Scientist: Which surface does this 66-residue minibinder cover on RsmD, a 16S rRNA methyltransferase from Katanobacteria?

The target sequence is MELRISGGIFKNKKIKVPESAKPVRDRVKLAIFSIIGEKIASAQCLDLFAGSGNLGLEALSRGALSCTFVDNDYYAIKAIKDNIENVNLENSENINTIKDESVKFISSQEKTFDIIFIDAPYDLPIKHIFKVLPEIMTNESIIVYFHGFKKGVNAESENKLLKIYDSRKYGITQVDFIKLSLLDI

The starting binder is RRRAERVLRQLMEAIIEEISKSLTPEKRAEALRLARAYVEKYASGDGTFEETILEFIEAVKRIAAQ

Backbone model:
């Protein structure tokens, strides 16, 4: 199945998908970026379980300022770098591709992100990342969390600083939109 | 832990700024002093990031209600 960037300045560019990745379908991707709307403009993005880089590349195509792609799989990192080169961004100062485990990456960061994409394999235990995610967020940051319908981690249960402010279902995929909840406590 | 101090400080300052319309100048100064104290507490290894910010929020709410 052929994966392509669905909108923005790189629309229709092919995305190489490593065997380990199960990228979000175009229909879901279009819907999610419509909801993100104007927040994408000049955003500093994190694609935390990047896989092919599908979500981060889409964000860049739609006007994000920067994207950091993180994945622990060697073949995912290779595919991400190939896909960045395919859109002529291999020399951009605003793109980082990092092979690392997610919690270790988050705990080593000194910067914050405006939009954080989380699309981990459904069978990977990731609840621990929700305990540390506020450490890389501002009060304007959002998390876009993809998981199986009725199967994912409840971010609010893992960290009182996190609030799910919108949730959408697309077939067997559920997407939670999460922010810091500092003044609602 | 030290890497998160900057973010913690930034979040506390954002909280104070968000409620600043409901604070007198004296209460705002107290909230800022409190923020510094909580950051120092966290920096010394006392409390998690979540615990520190939650305790600060509760303390600021108390100041605002006085």
């Amino acid at each position: 199945m052929e994966l392509r960037i669905s909108g923005g300045i790189f629309k229709n560019k092919k995305i190489k998908v490593p065997e380990s990745a199960k990228p979000v379908r175009d229909r879901v991707k279009l819907a999610i970026f419509s909801i993100i709307g104007e927040k994408i403009a000049s955003a500093q993005c994190l694609d935390l379980f990047a896989g092919s880089g599908n979500l981060g590349l889409e964000a860049l195509s739609r006007g994000a300022l920067s994207c950091t792609f993180v994945d622990n799989d060697y073949y995912a990192i290779k595919a991400i770098k190939d896909n960045i080169e395919n859109v002529n961004l291999e020399n951009s100062e605003n793109i980082n591709t990092i092979k690392d485990e997610s919690v270790k990456f988050i705990s080593s960061q000194e910067k914050t992100f405006d939009i954080i994409f989380i699309d981990a394999p459904y069978d990977l235990p990731i609840k621990h990342i929700f305990k540390v995610l506020p450490e890389i967020m501002t009060n304007e940051s959002i998390i876009v969390y993809f998981h199986g319908f009725k199967k994912g981690v409840n971010a609010e249960s893992e960290n009182k600083l996190l609030k799910i402010y919108d949730s959408r279902k697309y077939g067997i995929t559920q997407v939670d939109f999460i922010k810091l909840s500092l003044l609602d406590i | 832990r030290r890497r998160a101090e900057r973010v913690l400080r930034q979040l506390m300052e954002a909280i104070i700024e968000e409620i600043s319309k409901s604070l007198t100048p004296e209460k705002r100064a107290e909230a800022l002093r409190l923020a510094r104290a909580y950051v120092e507490k966290y920096a010394s290894g006392d409390g998690t990031f979540e615990e520190t910010i939650l305790e600060f929020i509760e303390a600021v709410k108390r100041i605002a209600a006085q």

Colleague: It covers a hydrophobic patch with polar edges. Residues numbered above 100 are the target's, and the rest are the binder's. The binder's opening loop and first helix run from S107, E110 and E135 to L180, L182 and L183, while its third helix lies over P134 and L161. All structures and binding effects here are model predictions, not experimental findings.

Scientist: I'm tempted to drop the first round's pair, R3S and K61V. Would that mean missing a better binder?

Colleague: No, predicted binding declines. R3, in the opening loop, hydrogen-bonds to the backbone of S107, and K61, in the third helix, to that of I185. Serine is much shorter and valine's side chain cannot hydrogen-bond, so both links may be lost, though the variant has no reliable pose.

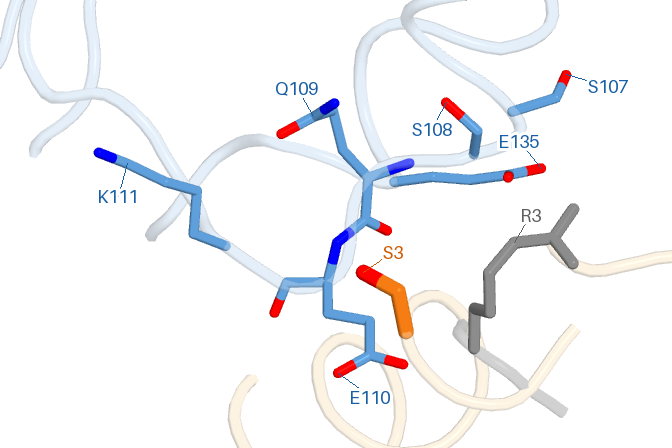
R3S, overlaid on the earlier pose near S107 and E110, with the old side chain gray, the new one orange and target residues blue. In every panel, a dashed line is a polar contact in that particular model; only those that persist from model to model count as bonds in the text.

Scientist: Are R3A and L54V likely to reinforce the interaction?

Colleague: No, they likely undermine it, and the binder's placement becomes uncertain. Alanine gives up arginine's reach and charge, while valine shortens a third-helix side chain resting against K160, L161 and I185. Either could matter.

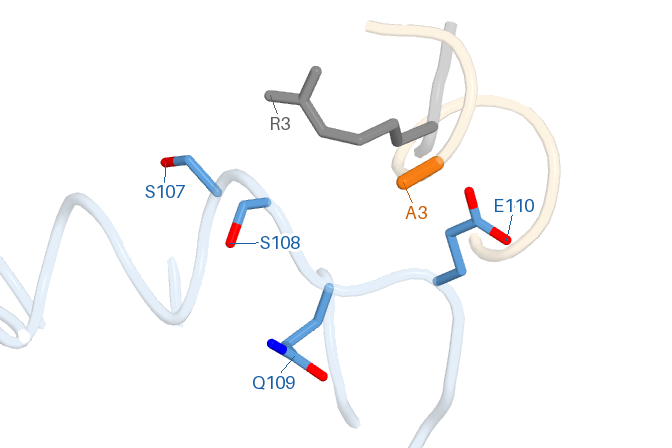
R3A beside target residues S107 to E110.

Scientist: Would you expect E18L with I53Y to destabilise the complex?

Colleague: Yes, it is likely destabilised. E18 in the first helix touches L183, and I53 in the third touches L161. Leucine seems a reasonable partner for L183, whereas tyrosine might crowd L161, but without a dependable pose that is a guess.

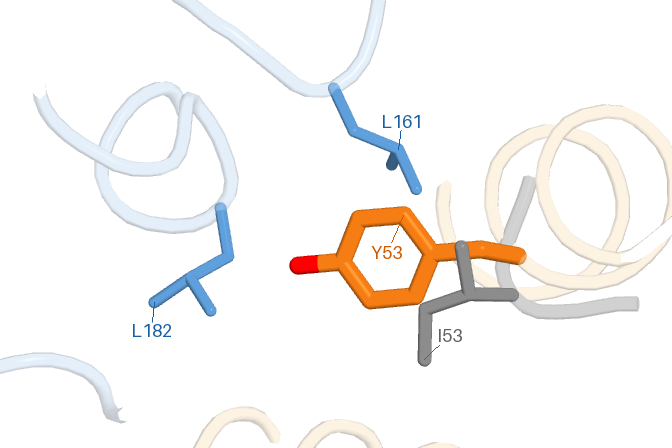
I53Y near target L161 and L182.

Scientist: Following E50N and L54Y, how does the binder compare with the best design so far?

Colleague: It is predicted to bind comparably, so neither replacement stays. In the third helix, N50 keeps the L161 contact, leaves N159 and trades a hydrogen bond to K160's backbone for one to K131's. Y54 finds no lasting contact, and binder F49 loses L161. The new bond may offset the lost packing.

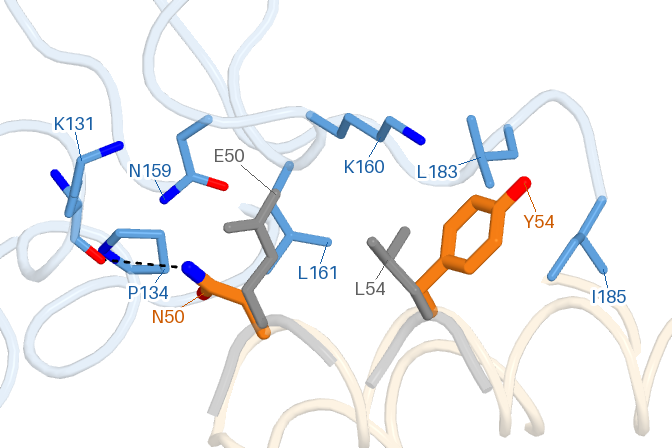
E50N and L54Y around target K131, K160 and L161.

Scientist: Would I miss a better binder by skipping L11H with F49D?

Colleague: No, expected binding is weaker, with no trustworthy pose. L11 in the first helix sits against T138, L180 and L182, and F49 in the third covers P134, E135 and L161. Both hydrophobic side chains turn polar, and aspartate might also repel E135.

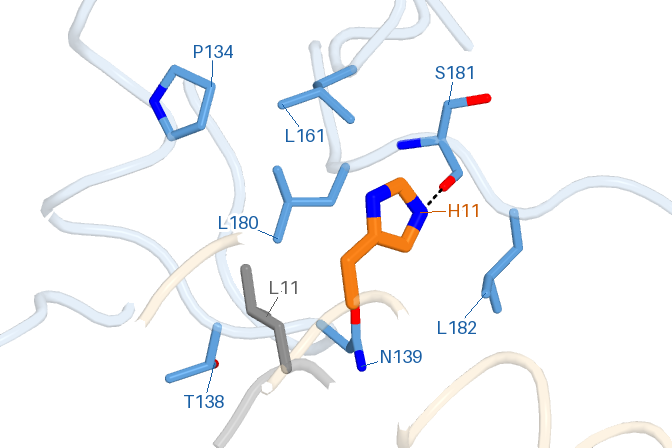
L11H near target T138, L180 and L182.

Scientist: Is E18I alone likely to strengthen the interaction?

Colleague: No, it likely leaves it as is. Isoleucine touches L183 as glutamate does, and K61 loses its hydrogen bond to I185. A hydrophobic side chain here brings no evident gain, so we still have the starting design.

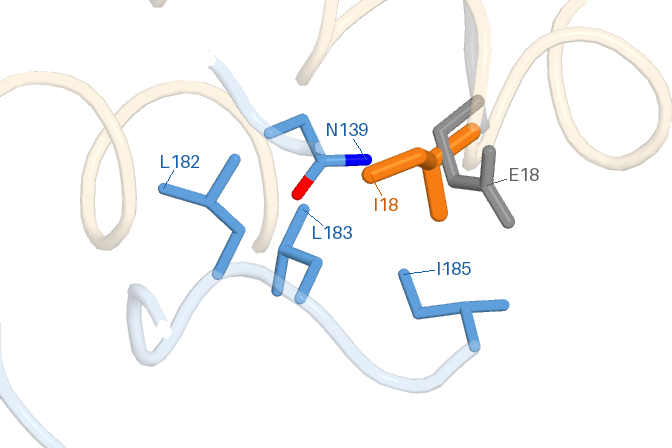
E18I beside target L183.

Scientist: Would V7T with E50T destabilise the complex?

Colleague: No, it is likely stabilised, and this becomes the best design so far. In the first helix, threonine keeps valine's shape and its packing on T112 and E135, while adding a hydrogen bond to E135's backbone. T50 retains L161 but gives up N159 and the K160 bond. The added bond is a plausible cause, though this round cannot separate the replacements.

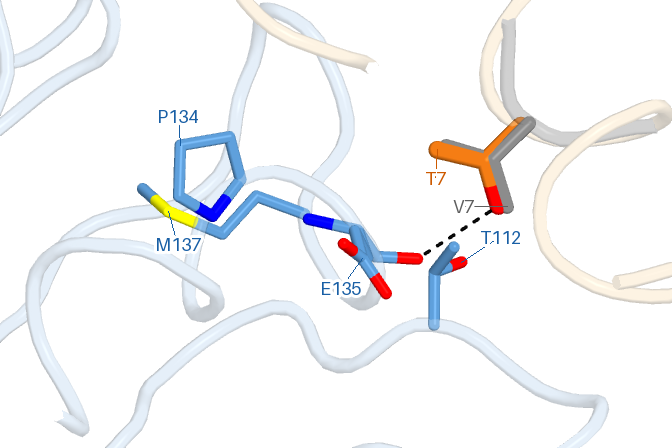
V7T between target T112 and E135.

Scientist: How do R3Q and L54I compare with that design?

Colleague: Predicted binding is worse. In the best design so far, R3 touches Q109 and forms a salt bridge with E135. Neutral glutamine lies along S108, Q109 and E110 without that bridge. I54 adds K160 to leucine's L161 contact, so the lost charge is my suspect, although isoleucine also suits helices less well.

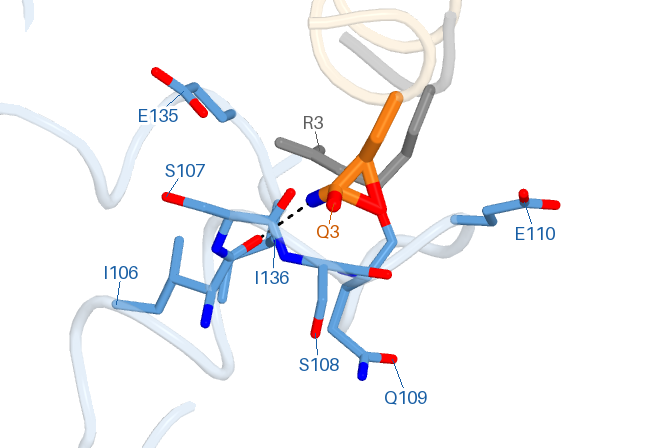
R3Q near target S108, Q109, E110 and E135.

Scientist: Suppose I leave out R3D with I15W. Do I lose a better binder?

Colleague: No, modelled binding falls and the pose is unresolved. Aspartate puts a negative charge near E110 and E135, and tryptophan may be too bulky where I15, in the first helix, meets L182.

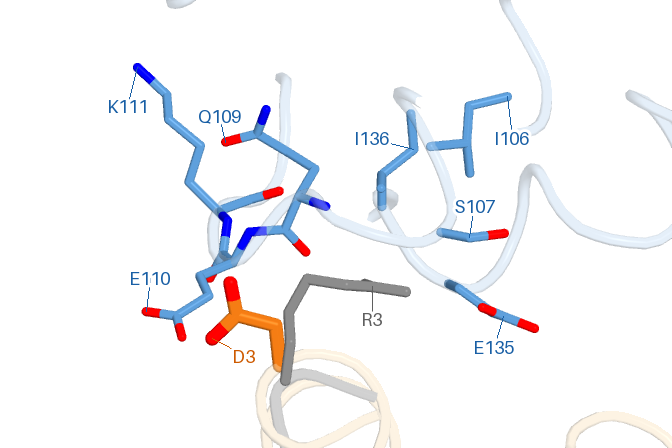
R3D, overlaid on the earlier pose near target E110 and E135.

Scientist: Are T50Y and I53G likely to reinforce binding?

Colleague: No, they are predicted to undermine it severely. T50 and I53 both rest on L161. Tyrosine adds a large ring, while glycine removes a side chain and can loosen the helix. No convincing pose emerges to show which matters more.

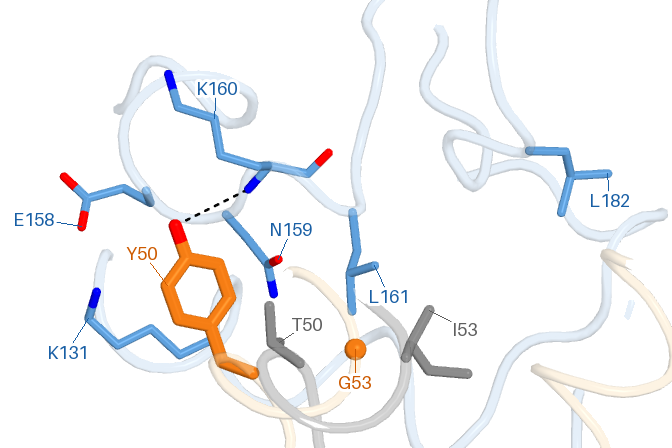
T50Y and I53G around target N159, K160 and L161.

Scientist: Would you expect L11Q with E18K to destabilise the complex?

Colleague: No, it is likely stabilised, and both are carried forward. L11 packs on T138 and L180 at this stage. Glutamine packs on L180 and L182 and hydrogen-bonds to the backbone of P134 and M137, so its amide has partners. K18 keeps the L183 contact, probably through its long carbon chain. The gain belongs to the pair, and comes despite R3 losing its E135 salt bridge.

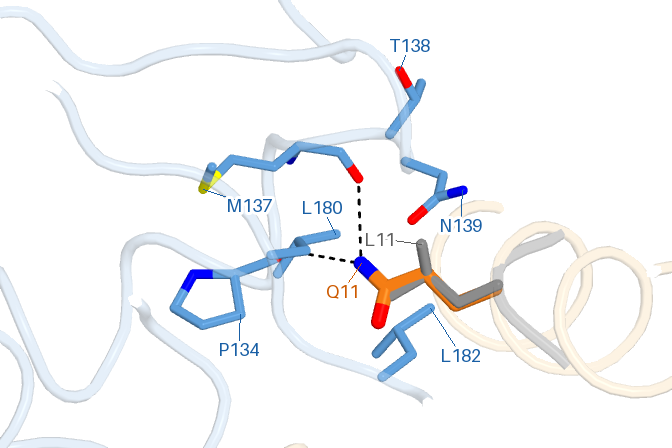
L11Q among target P134, M137, L180 and L182.

Scientist: With T50E restoring glutamate, how does the binder compare?

Colleague: It is expected to bind comparably, so threonine stays. T50 now hydrogen-bonds to N159. Glutamate packs against N159 and bonds to K160's backbone instead. Both touch L161, and F49 regains that contact too. The arrangements seem interchangeable.

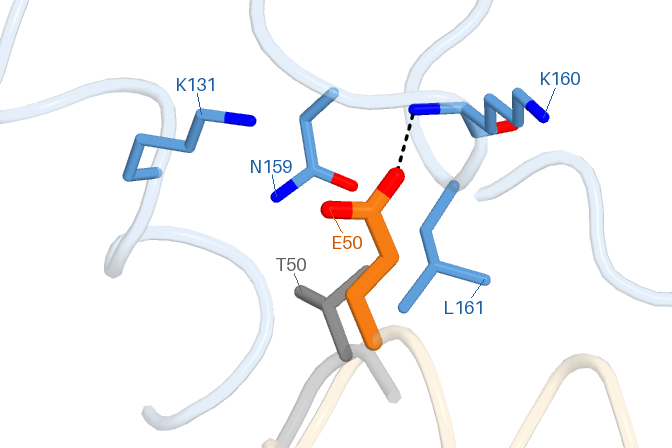
T50E near target N159, K160 and L161.

Scientist: I'm tempted to drop A4V with T50R. Would I miss an improvement?

Colleague: No, predicted binding declines sharply, leaving no credible pose. Valine adds bulk where A4, in the opening loop, meets E135. Arginine replaces the N159-bonding threonine with a long, positive side chain near K131 and K160. Crowding or repulsion could be responsible.

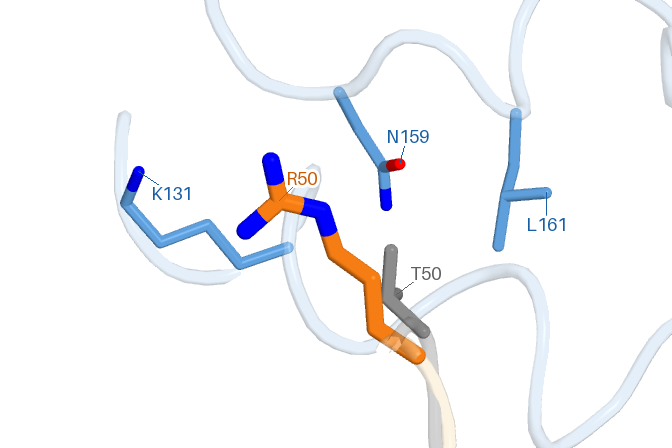
T50R near target K131, N159 and L161.

Scientist: Is Q11T likely to reinforce the interaction?

Colleague: No, it likely makes little difference, and glutamine stays. The shorter threonine keeps L182 but loses L180 and both backbone partners. The contacts don't explain the tie, which cautions against treating Q11's bonds as essential.

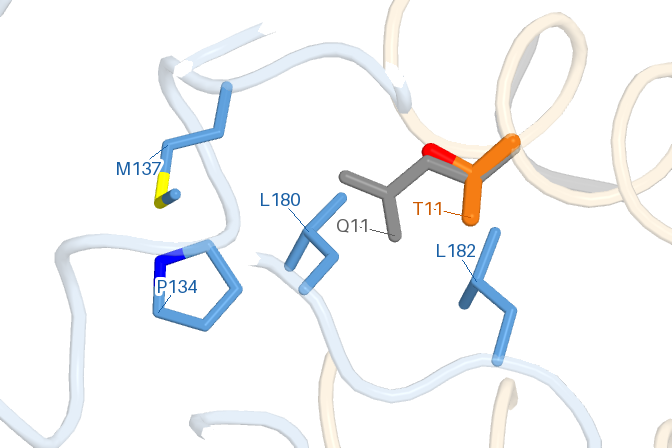
Q11T near target P134, M137, L180 and L182.

Scientist: Would I53V destabilise the complex?

Colleague: No, it is likely stabilised, making this the best design so far. Both side chains pack on L161, so the contacts offer no explanation. Valine, one carbon smaller, may simply fit more easily.

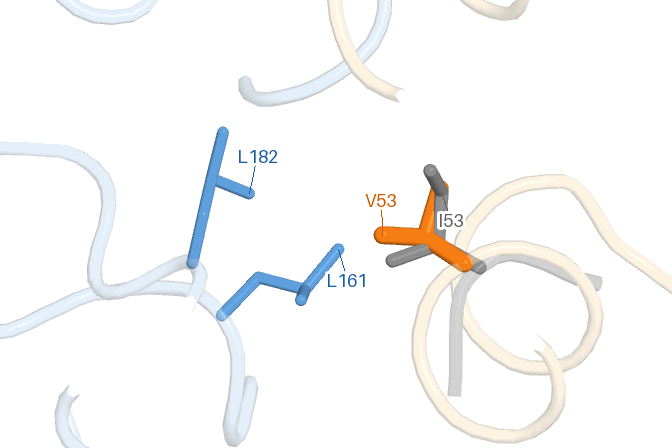
I53V beside target L161 and L182.

Scientist: Following L34A and T50E, how does the binder compare with that one?

Colleague: Predicted binding is similar, and neither is kept. Position 34, in the second helix, has no persistent target contact with either side chain. E50 again exchanges the N159 hydrogen bond for one to K160's backbone, and F49 again gains L161.

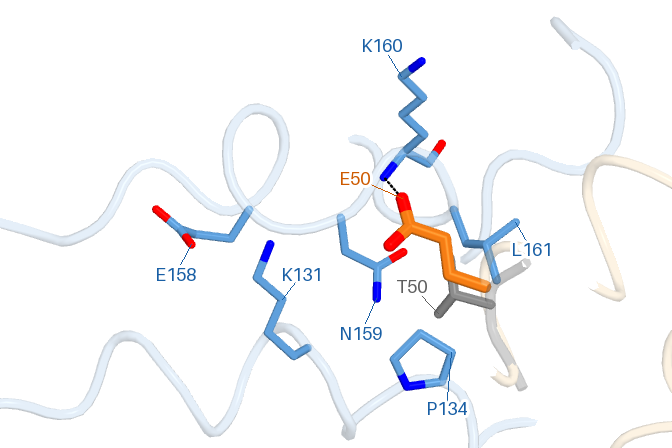
T50E with target N159, K160 and L161.

Scientist: Would dropping A14V with I19A mean missing a better binder?

Colleague: Yes, keep them, as predicted binding improves. Both are in the first helix. A14 only grazes N139 and L182, whereas valine packs against both. A19 nearly relinquishes isoleucine's contact with L183, which K61 now picks up. Valine may fill a gap, but neither replacement is seen alone.

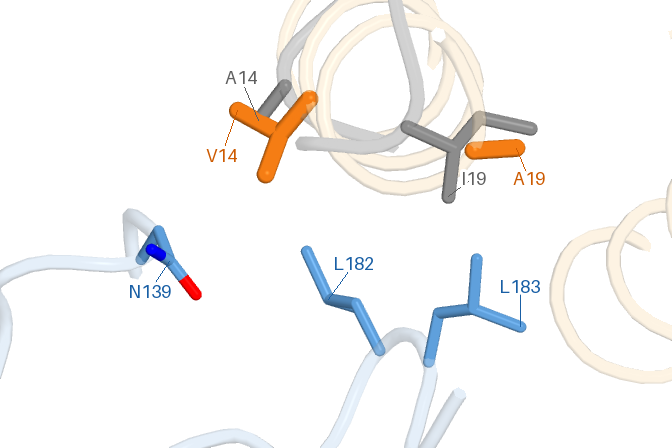
A14V and I19A near target N139, L182 and L183.

Scientist: Which design comes out best overall?

Colleague: That one, carrying V7T, L11Q, A14V, E18K, I19A, E50T and I53V. It is predicted to bind far better than the start, with a confidently modelled interface.

Its sequence is RRRAERTLRQQMEVIIEKASKSLTPEKRAEALRLARAYVEKYASGDGTFTETVLEFIEAVKRIAAQ

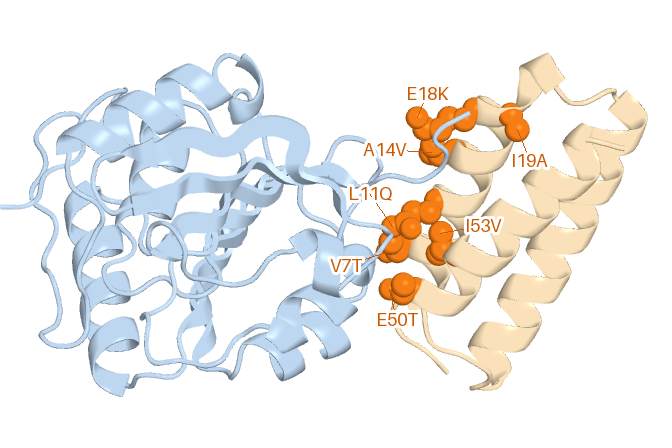
The final complex, with the target pale blue, the binder pale orange and side chains that differ from the start as orange spheres.

Scientist: So what does this target want from a binder?

Colleague: The predictions favor compact hydrophobic side chains on its leucines: V14, I15 and I57 against L182, and V53 and L54 against L161, with F49 covering P134 and E135. The long chains of K18 and K61 meet L183.

They also favor polar side chains that reach exposed backbone: T7 to E135, Q11 to P134 and M137, and T50 to K131 as well as to N159. Threonine at 11 and glutamate at 50 are predicted to do about as well. Arginine seems worth keeping at 3, where it ends up in a salt bridge with E110, since every variant replacing it fares worse, though always with a second replacement.

The cautions likewise come from pairs, so they are tentative. The predictions favor avoiding acidic residues at 3 and 49, extra bulk at 4 and 15, histidine at 11, tyrosine or arginine at 50, and tyrosine or glycine at 53.